Substitutions in an antibody Fv directed at ZapA

The target was cell division protein ZapA from Burkholderiales, with this sequence: MEQIDVRILDREYRLAVSPDQRERLLEAVSMVDGRMRALRDSGRVAGIDRIAVMAALQLANELLGAPAAGAGTTTTGDIIRRIRSIKEEIDAEIERQERLF

The starting antibody Fv, numbered sequentially along each chain, was: VH: DVQLQESGPSLVKPSQTLSLTCSVTGDSVTSDYWSWIRKFPGNRLEYMGYVDPKGSTNYNPSLKSRISITRDTSKNQYYLDLNSVTTEDTATYYCANLRKGYWGQGTLVTVSA VL: DIVLTQSPATLSVTPGNSVSLSCRASQSIYHYLHWYQQKSHESPRLLIKYNDIRESGIPSRFRGRGRGTRFRLSINSVETEDFGMYFCQQDKTDNITFGGGTKLEIK

All structures and all gains or losses in binding described here were computed, and none was checked by experiment.

The first mutant carried light-chain Tyr30Arg, in CDR-L1. The tyrosine had hydrogen-bonded to target Glu23 and rested against Glu23, Leu26, Glu27 and Ser30. The substitution was predicted to be strongly deleterious, so the starting design remained the parent. No reliable binding pose emerged. Arginine might seem a natural partner for the glutamates, but the ring's fit against the helix probably mattered more than charge.

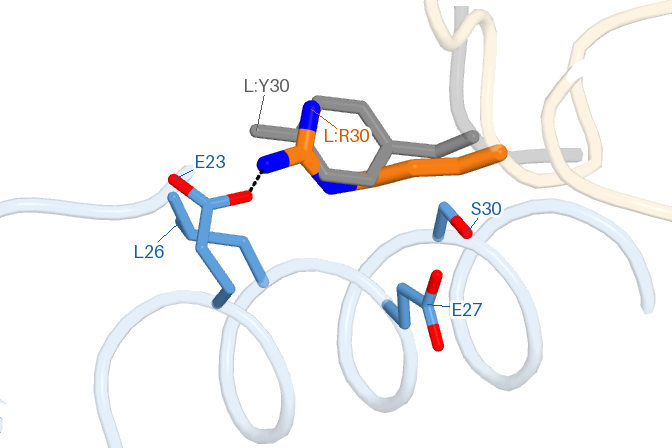
Light-chain Tyr30Arg beside target Glu23, Leu26, Glu27 and Ser30, with the old side chain gray, the new one orange and the target residues blue. The close-ups each come from a single predicted structure, whose polar contacts are dashed; the text follows the consensus of the predictions, so the two can differ.

Next came light-chain Asp91Glu, in CDR-L3, where the aspartate had made no steady contact with ZapA. This mutant outperformed the parent in silico and took its place. Glu91 formed a salt bridge with target Arg37, and light-chain His31 gained packing against target Glu27. The extra methylene probably let the same negative charge reach a partner that had been too far away.

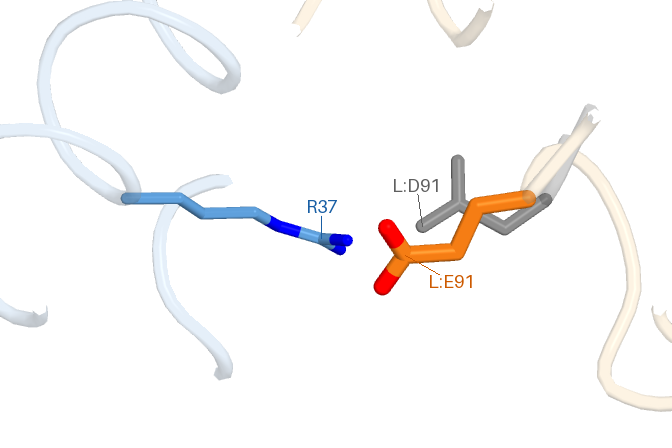
Light-chain Asp91Glu with target Arg37.

On that new parent, heavy-chain Arg99Ser was combined with light-chain His31Ile and Asp52Ser. Arg99, in CDR-H3, had formed a salt bridge with target Asp41 while lying near the like-charged Arg40. His31 had touched target Glu27, Ser30 and Met31, hydrogen-bonding to Ser30, and Asp52, in CDR-L2, had paired with target Arg35 near Glu62. The mutant was expected to be a much weaker binder. It could not be placed with confidence, perhaps because too many polar interactions went at once.

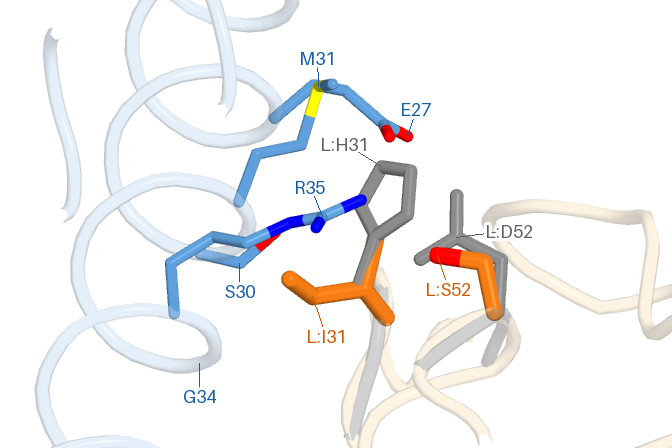
Light-chain His31Ile and Asp52Ser, overlaid on the parent's pose, with target Glu27, Ser30, Met31 and Arg35.

Heavy-chain Arg99Tyr was then paired with light-chain Ile53Thr, replacing the partner of target Asp41 and a CDR-L2 isoleucine that lay against target Arg35 and Ala38. The pair underperformed badly in silico, leaving the binding geometry uncertain. The smaller, more polar threonine may have covered that patch poorly, although either substitution could have been responsible.

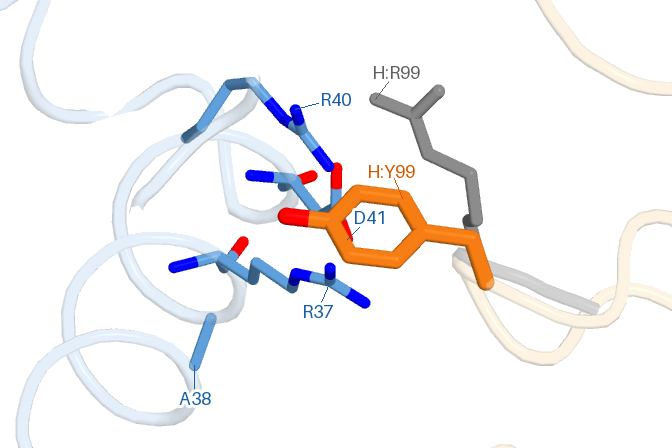
Heavy-chain Arg99Tyr, overlaid on the parent's pose, with target Arg37, Ala38, Arg40 and Asp41.

Light-chain Tyr50Phe removed the hydroxyl from a CDR-L2 ring that sat on target Gly34 and Arg37. It was predicted to be deleterious and was not kept. Phenylalanine touched the same residues, while light-chain His31 lost its packing on target Glu27. The contacts at position 50 itself did not explain the decline.

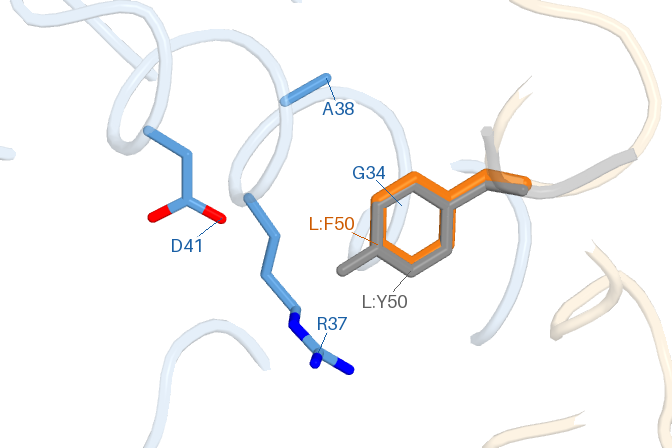
Light-chain Tyr50Phe with target Gly34, Arg37, Ala38 and Asp41.

Another mutant brought together light-chain His31Pro, Tyr32Phe and Asp52Gly. His31 had bonded to target Ser30 and Asp52 to Arg35, while Tyr32 had leaned on target Ser30 and Asp33 and hydrogen-bonded to the latter. Far weaker binding was expected, and no convincing complex was found. Proline lacks a backbone amide hydrogen and phenylalanine lacks a hydroxyl, so CDR-L1 may have lost its hydrogen bonds just as the salt bridge disappeared.

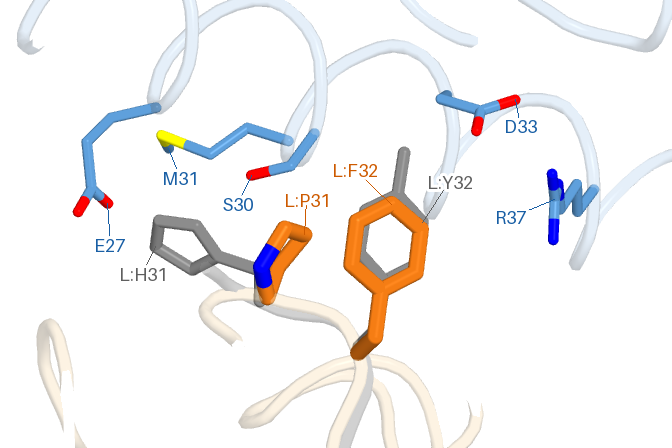
Light-chain His31Pro and Tyr32Phe, overlaid on the parent's pose, with target Glu27, Ser30, Met31 and Asp33.

Heavy-chain Arg99Tyr appeared again, now with light-chain Tyr32Asn and Ser56Asp. Arg99 had engaged target Asp41, Tyr32 had engaged Ser30 and Asp33, and Ser56 had no lasting contact. This combination was predicted to be highly deleterious. Its pose was unresolved, but asparagine was plausibly too short to stand in for the tyrosine, and the pairing with Asp41 was no longer possible.

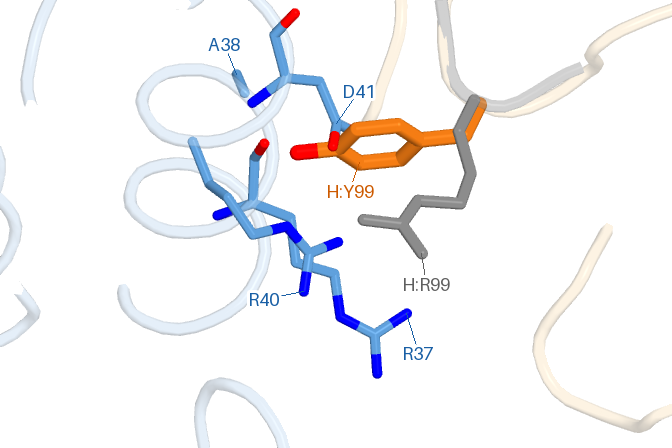
Heavy-chain Arg99Tyr, set onto the parent's pose, near target Arg37, Ala38, Arg40 and Asp41.

Light-chain His31Asn was tested alone, replacing the ring that touched target Glu27, Ser30 and Met31. The substitution was predicted to be neutral, and the parent stayed. Asparagine packed against Ser30 and hydrogen-bonded to it, including to its backbone, while light-chain framework Arg67 lost its packing on target Glu27. The histidine's broader contacts therefore seemed dispensable when Ser30 was still held.

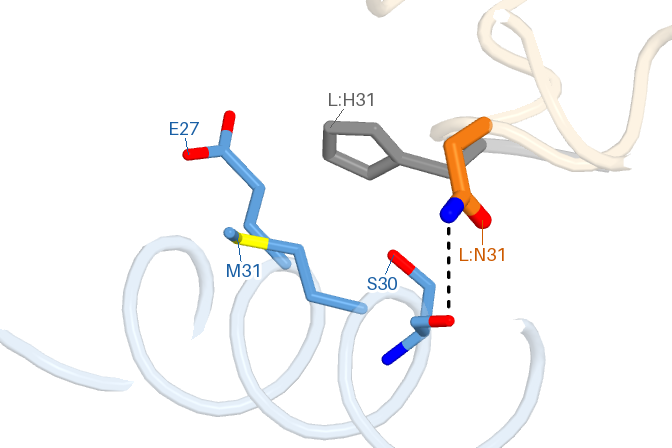
Light-chain His31Asn with target Glu27, Ser30 and Met31.

Light-chain Tyr50Arg exchanged the ring over target Gly34 and Arg37 for a long, charged side chain. It underperformed the parent by a wide margin in silico and gave no dependable pose. A glycine leaves a flat spot on a helix that suits a ring. Arginine probably gave up that fit while bringing positive charge close to target Arg35 and Arg37.

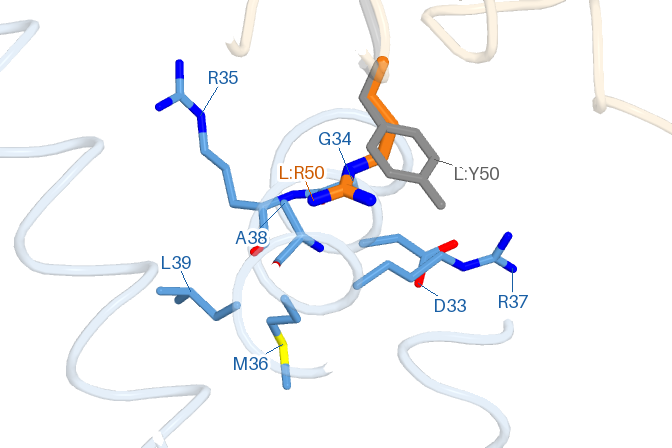
Light-chain Tyr50Arg, overlaid on the parent's pose, with target residues Asp33 through Leu39.

Light-chain Tyr30Phe, Tyr50Ser and Asp52Ala followed. On the target, Tyr30 had hydrogen-bonded to Glu23, Tyr50 had covered Gly34 and Arg37, and Asp52 had paired with Arg35. The result was expected to be a far weaker binder, and its placement was uncertain. The losses of a hydroxyl, a ring and a charge probably added up, though their shares could not be separated.

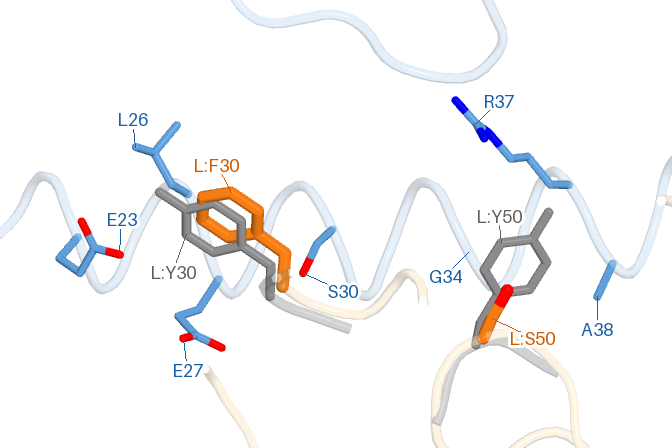
Light-chain Tyr30Phe and Tyr50Ser, overlaid on the parent's pose, with target Glu23, Leu26, Glu27, Gly34 and Arg37.

The next mutant joined heavy-chain Arg99Asn to light-chain Tyr50Phe and Asp52Asn. Tyr50 had rested on target Gly34 and Arg37. Each charged residue had both a partner and a like-charged neighbor on the target: Asp41 and Arg40 for Arg99, and Arg35 and Glu62 for Asp52. Together the substitutions were predicted to be beneficial, and all three passed into the new parent.

Asn99 only grazed target Arg37 and Asp41, Phe50 preserved the ring's packing, and Asn52 hydrogen-bonded to target Arg35. Elsewhere, light-chain His31 and Tyr32 lost packing on target Glu27 and Asp33, respectively, and heavy-chain Asp32 came near the like-charged target Asp41. Since Tyr50Phe alone had underperformed, the gain probably depended on one or both asparagines, which may have relieved enough repulsion to offset the lost salt bridges.

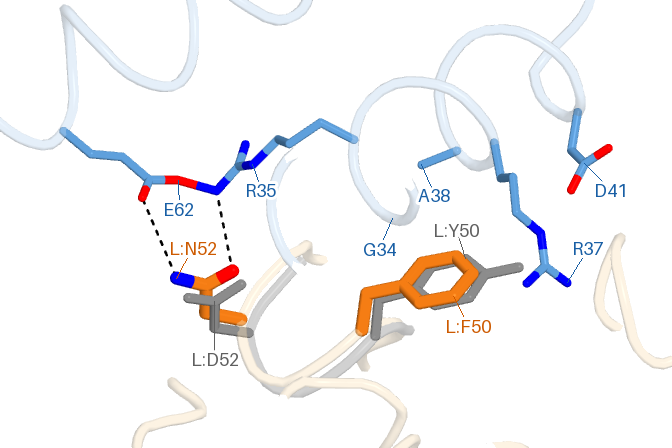
Light-chain Tyr50Phe and Asp52Asn with target Gly34, Arg35, Arg37 and Glu62.

Light-chain His31Gly and Leu33Phe came next, both in CDR-L1. In this parent, His31 had hydrogen-bonded to target Glu27 and Ser30 and packed against Ser30 and Met31, whereas Leu33 had no stable contact. The mutant outperformed in silico and became the parent. Gly31 kept only a backbone hydrogen bond to Ser30, Phe33 made no steady contact either, and light-chain Tyr32 regained its packing on target Asp33. The loop may have settled into a better shape around Tyr32, but neither substitution could be credited alone.

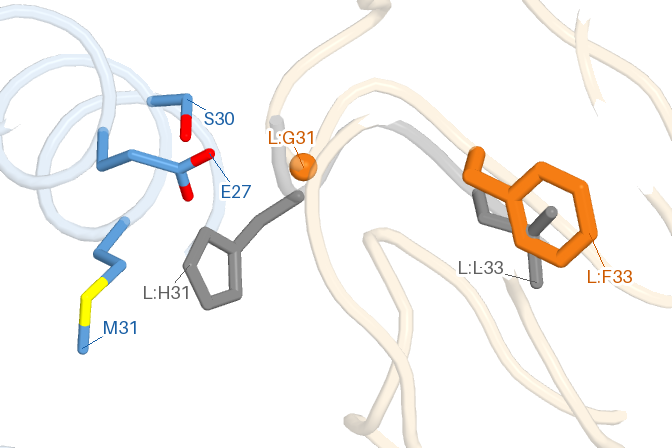
Light-chain His31Gly and Leu33Phe with target Glu27, Ser30 and Met31.

Light-chain Gly31Asn was then combined with light-chain Lys92Phe. The glycine had held target Ser30 through a backbone hydrogen bond, and the lysine, in CDR-L3, had no regular partner on ZapA. The pair was predicted to be severely deleterious, with no trustworthy pose. The old contacts offered little explanation. Because asparagine had been tolerated at position 31 earlier, suspicion fell on Phe92, which might have disturbed the loop carrying Glu91.

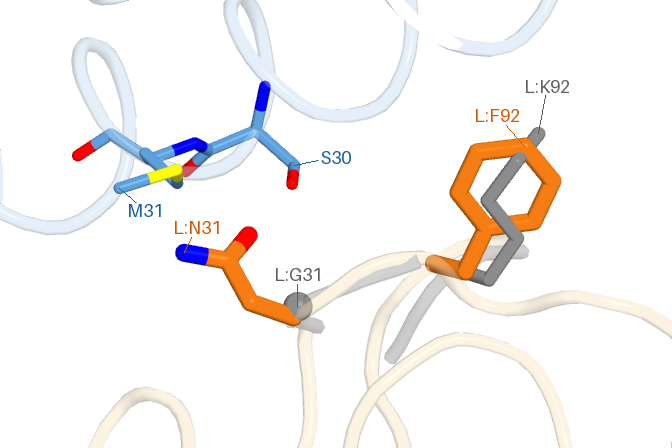
Light-chain Gly31Asn and Lys92Phe, overlaid on the parent's pose, with target Ser30 and Met31.

A related mutant carried light-chain Gly31Asn and Lys92Phe plus heavy-chain Lys54Ser, in CDR-H2. Of the old residues, only Gly31 had a steady target contact, with Ser30. This mutant was also expected to bind much more weakly than the parent. Again no clear pose emerged, so removing the heavy-chain lysine apparently did not compensate for the other substitutions.

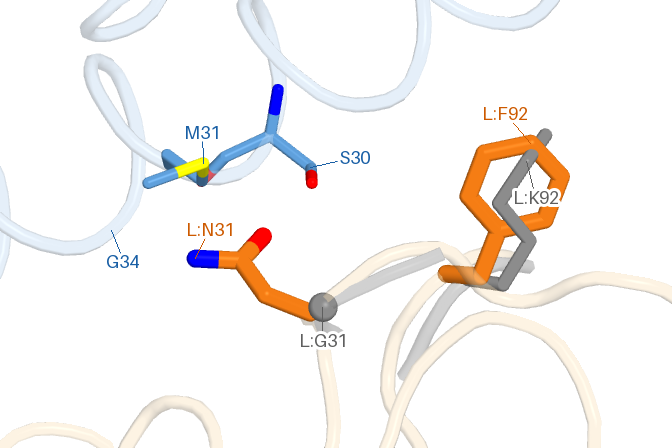
Light-chain Gly31Asn and Lys92Phe, set onto the parent's pose, near target Ser30, Met31 and Gly34.

Heavy-chain Asn99Arg restored the original residue, in company with light-chain Tyr32Asn. Asn99 had only brushed target Arg37, Arg40 and Asp41, while Tyr32 had packed against target Ser30 and Asp33 and hydrogen-bonded to Asp33. In silico the mutant greatly underperformed, and it could not be docked reliably. Every mutant lacking Tyr32 had fared similarly, which suggested that this tyrosine mattered, although it was never replaced alone.

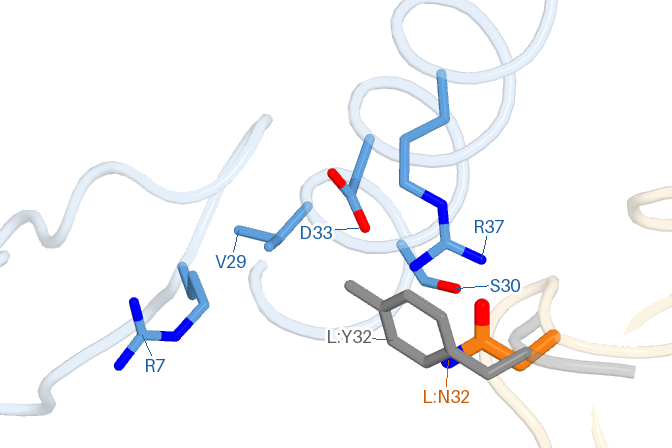
Light-chain Tyr32Asn with target Arg7, Val29, Ser30, Asp33 and Arg37.

Light-chain Asn52Asp was another reversion, at a residue that by now made only glancing contact with target Arg35. It was predicted to be neutral, and Asn52 was retained. Aspartate recovered the salt bridge to Arg35 along with its closeness to target Glu62, and heavy-chain Asn99 gained a hydrogen bond to target Arg37. Attraction and repulsion may have roughly canceled. This hinted that the earlier triple mutant owed more to heavy-chain Arg99Asn than to light-chain Asp52Asn.

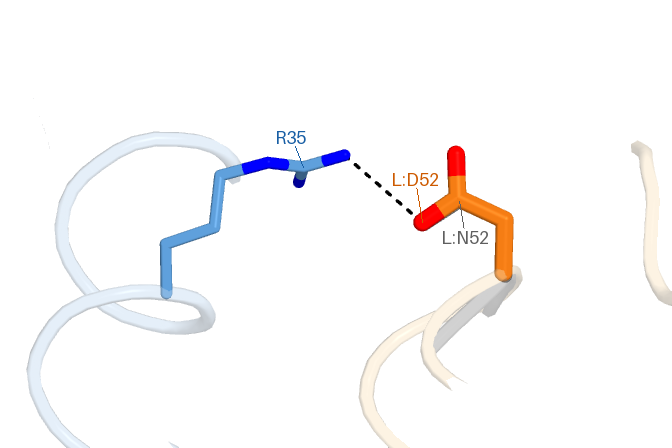
Light-chain Asn52Asp with target Arg35.

Heavy-chain Lys54Ser and light-chain Gly31Asn were next combined with light-chain Thr93Asn, in CDR-L3. Gly31 had its backbone bond to target Ser30, and the other two had no consistent contact. The combination was predicted to be neutral and was not carried forward. Asn31 kept that bond and added packing on target Ser30 and Met31, Ser54 and Asn93 found no steady partners, and heavy-chain Asn99 hydrogen-bonded to target Arg37. This tolerance strengthened the inference that light-chain Lys92Phe had harmed the mutants containing it.

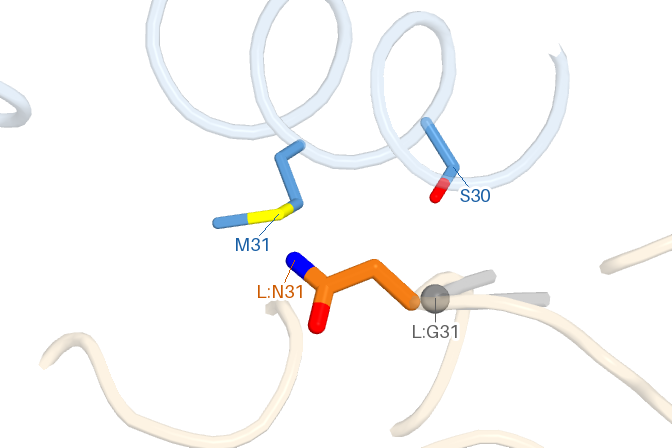
Light-chain Gly31Asn with target Ser30 and Met31.

Light-chain Gly31Phe and Ile53Asp replaced the glycine bonded to target Ser30 and the isoleucine lying on target Arg35 and Ala38. A much weaker binder was expected, and the parent was kept. No well-defined complex emerged. Phenylalanine may have crowded the helix, or aspartate may have suited the nonpolar contact poorly despite the nearby arginine.

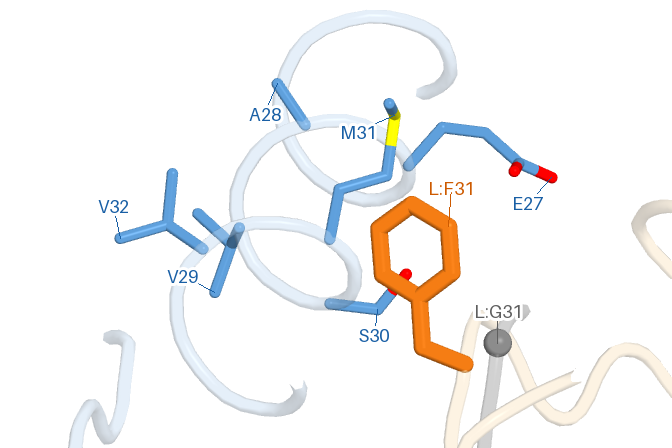
Light-chain Gly31Phe, overlaid on the parent's pose, with target residues Glu27 through Val32.

The best design overall thus carried heavy-chain Arg99Asn and light-chain His31Gly, Leu33Phe, Tyr50Phe, Asp52Asn and Asp91Glu. It far outperformed the starting design in silico, and its interface was predicted with confidence. Its sequence was: VH: DVQLQESGPSLVKPSQTLSLTCSVTGDSVTSDYWSWIRKFPGNRLEYMGYVDPKGSTNYNPSLKSRISITRDTSKNQYYLDLNSVTTEDTATYYCANLNKGYWGQGTLVTVSA VL: DIVLTQSPATLSVTPGNSVSLSCRASQSIYGYFHWYQQKSHESPRLLIKFNNIRESGIPSRFRGRGRGTRFRLSINSVETEDFGMYFCQQEKTDNITFGGGTKLEIK

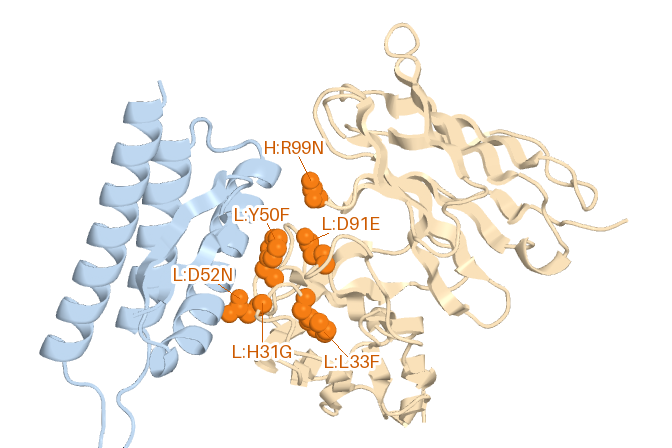
The whole final complex, with ZapA pale blue, the Fv pale orange and the side chains that differ from the start shown as orange spheres.

Taken together, the predictions favored a binder whose light chain followed the ZapA helix from Glu23 to Ala38, with heavy-chain Lys100 resting against target Asp41. Light-chain aromatic rings carried much of this interface: Tyr30 on target Glu23, Leu26 and Glu27, Tyr32 on Ser30 and Asp33, and Phe50 over Gly34 and Arg37. Both tyrosines also hydrogen-bonded to acidic residues. The nonpolar light-chain Ile53 covered target Arg35 and Ala38, helped at Ala38 by light-chain Lys49.

Charge appeared most useful where it reached a partner without meeting a like charge, as light-chain Glu91 did with target Arg37. Light-chain Arg67 similarly paired with target Glu27. Among mixed charges, a neutral asparagine served at heavy-chain position 99, and either asparagine or aspartate at light-chain position 52. Light-chain position 31 seemed to need only a hydrogen bond to target Ser30, which glycine or asparagine could supply.

The predictions argued most directly against arginine in place of the rings at light-chain positions 30 and 50. On the less certain evidence of combined substitutions, they also disfavored, in the light chain, replacing Tyr32, making position 53 polar, putting proline or a bulky nonpolar residue at 31, and placing phenylalanine at 92.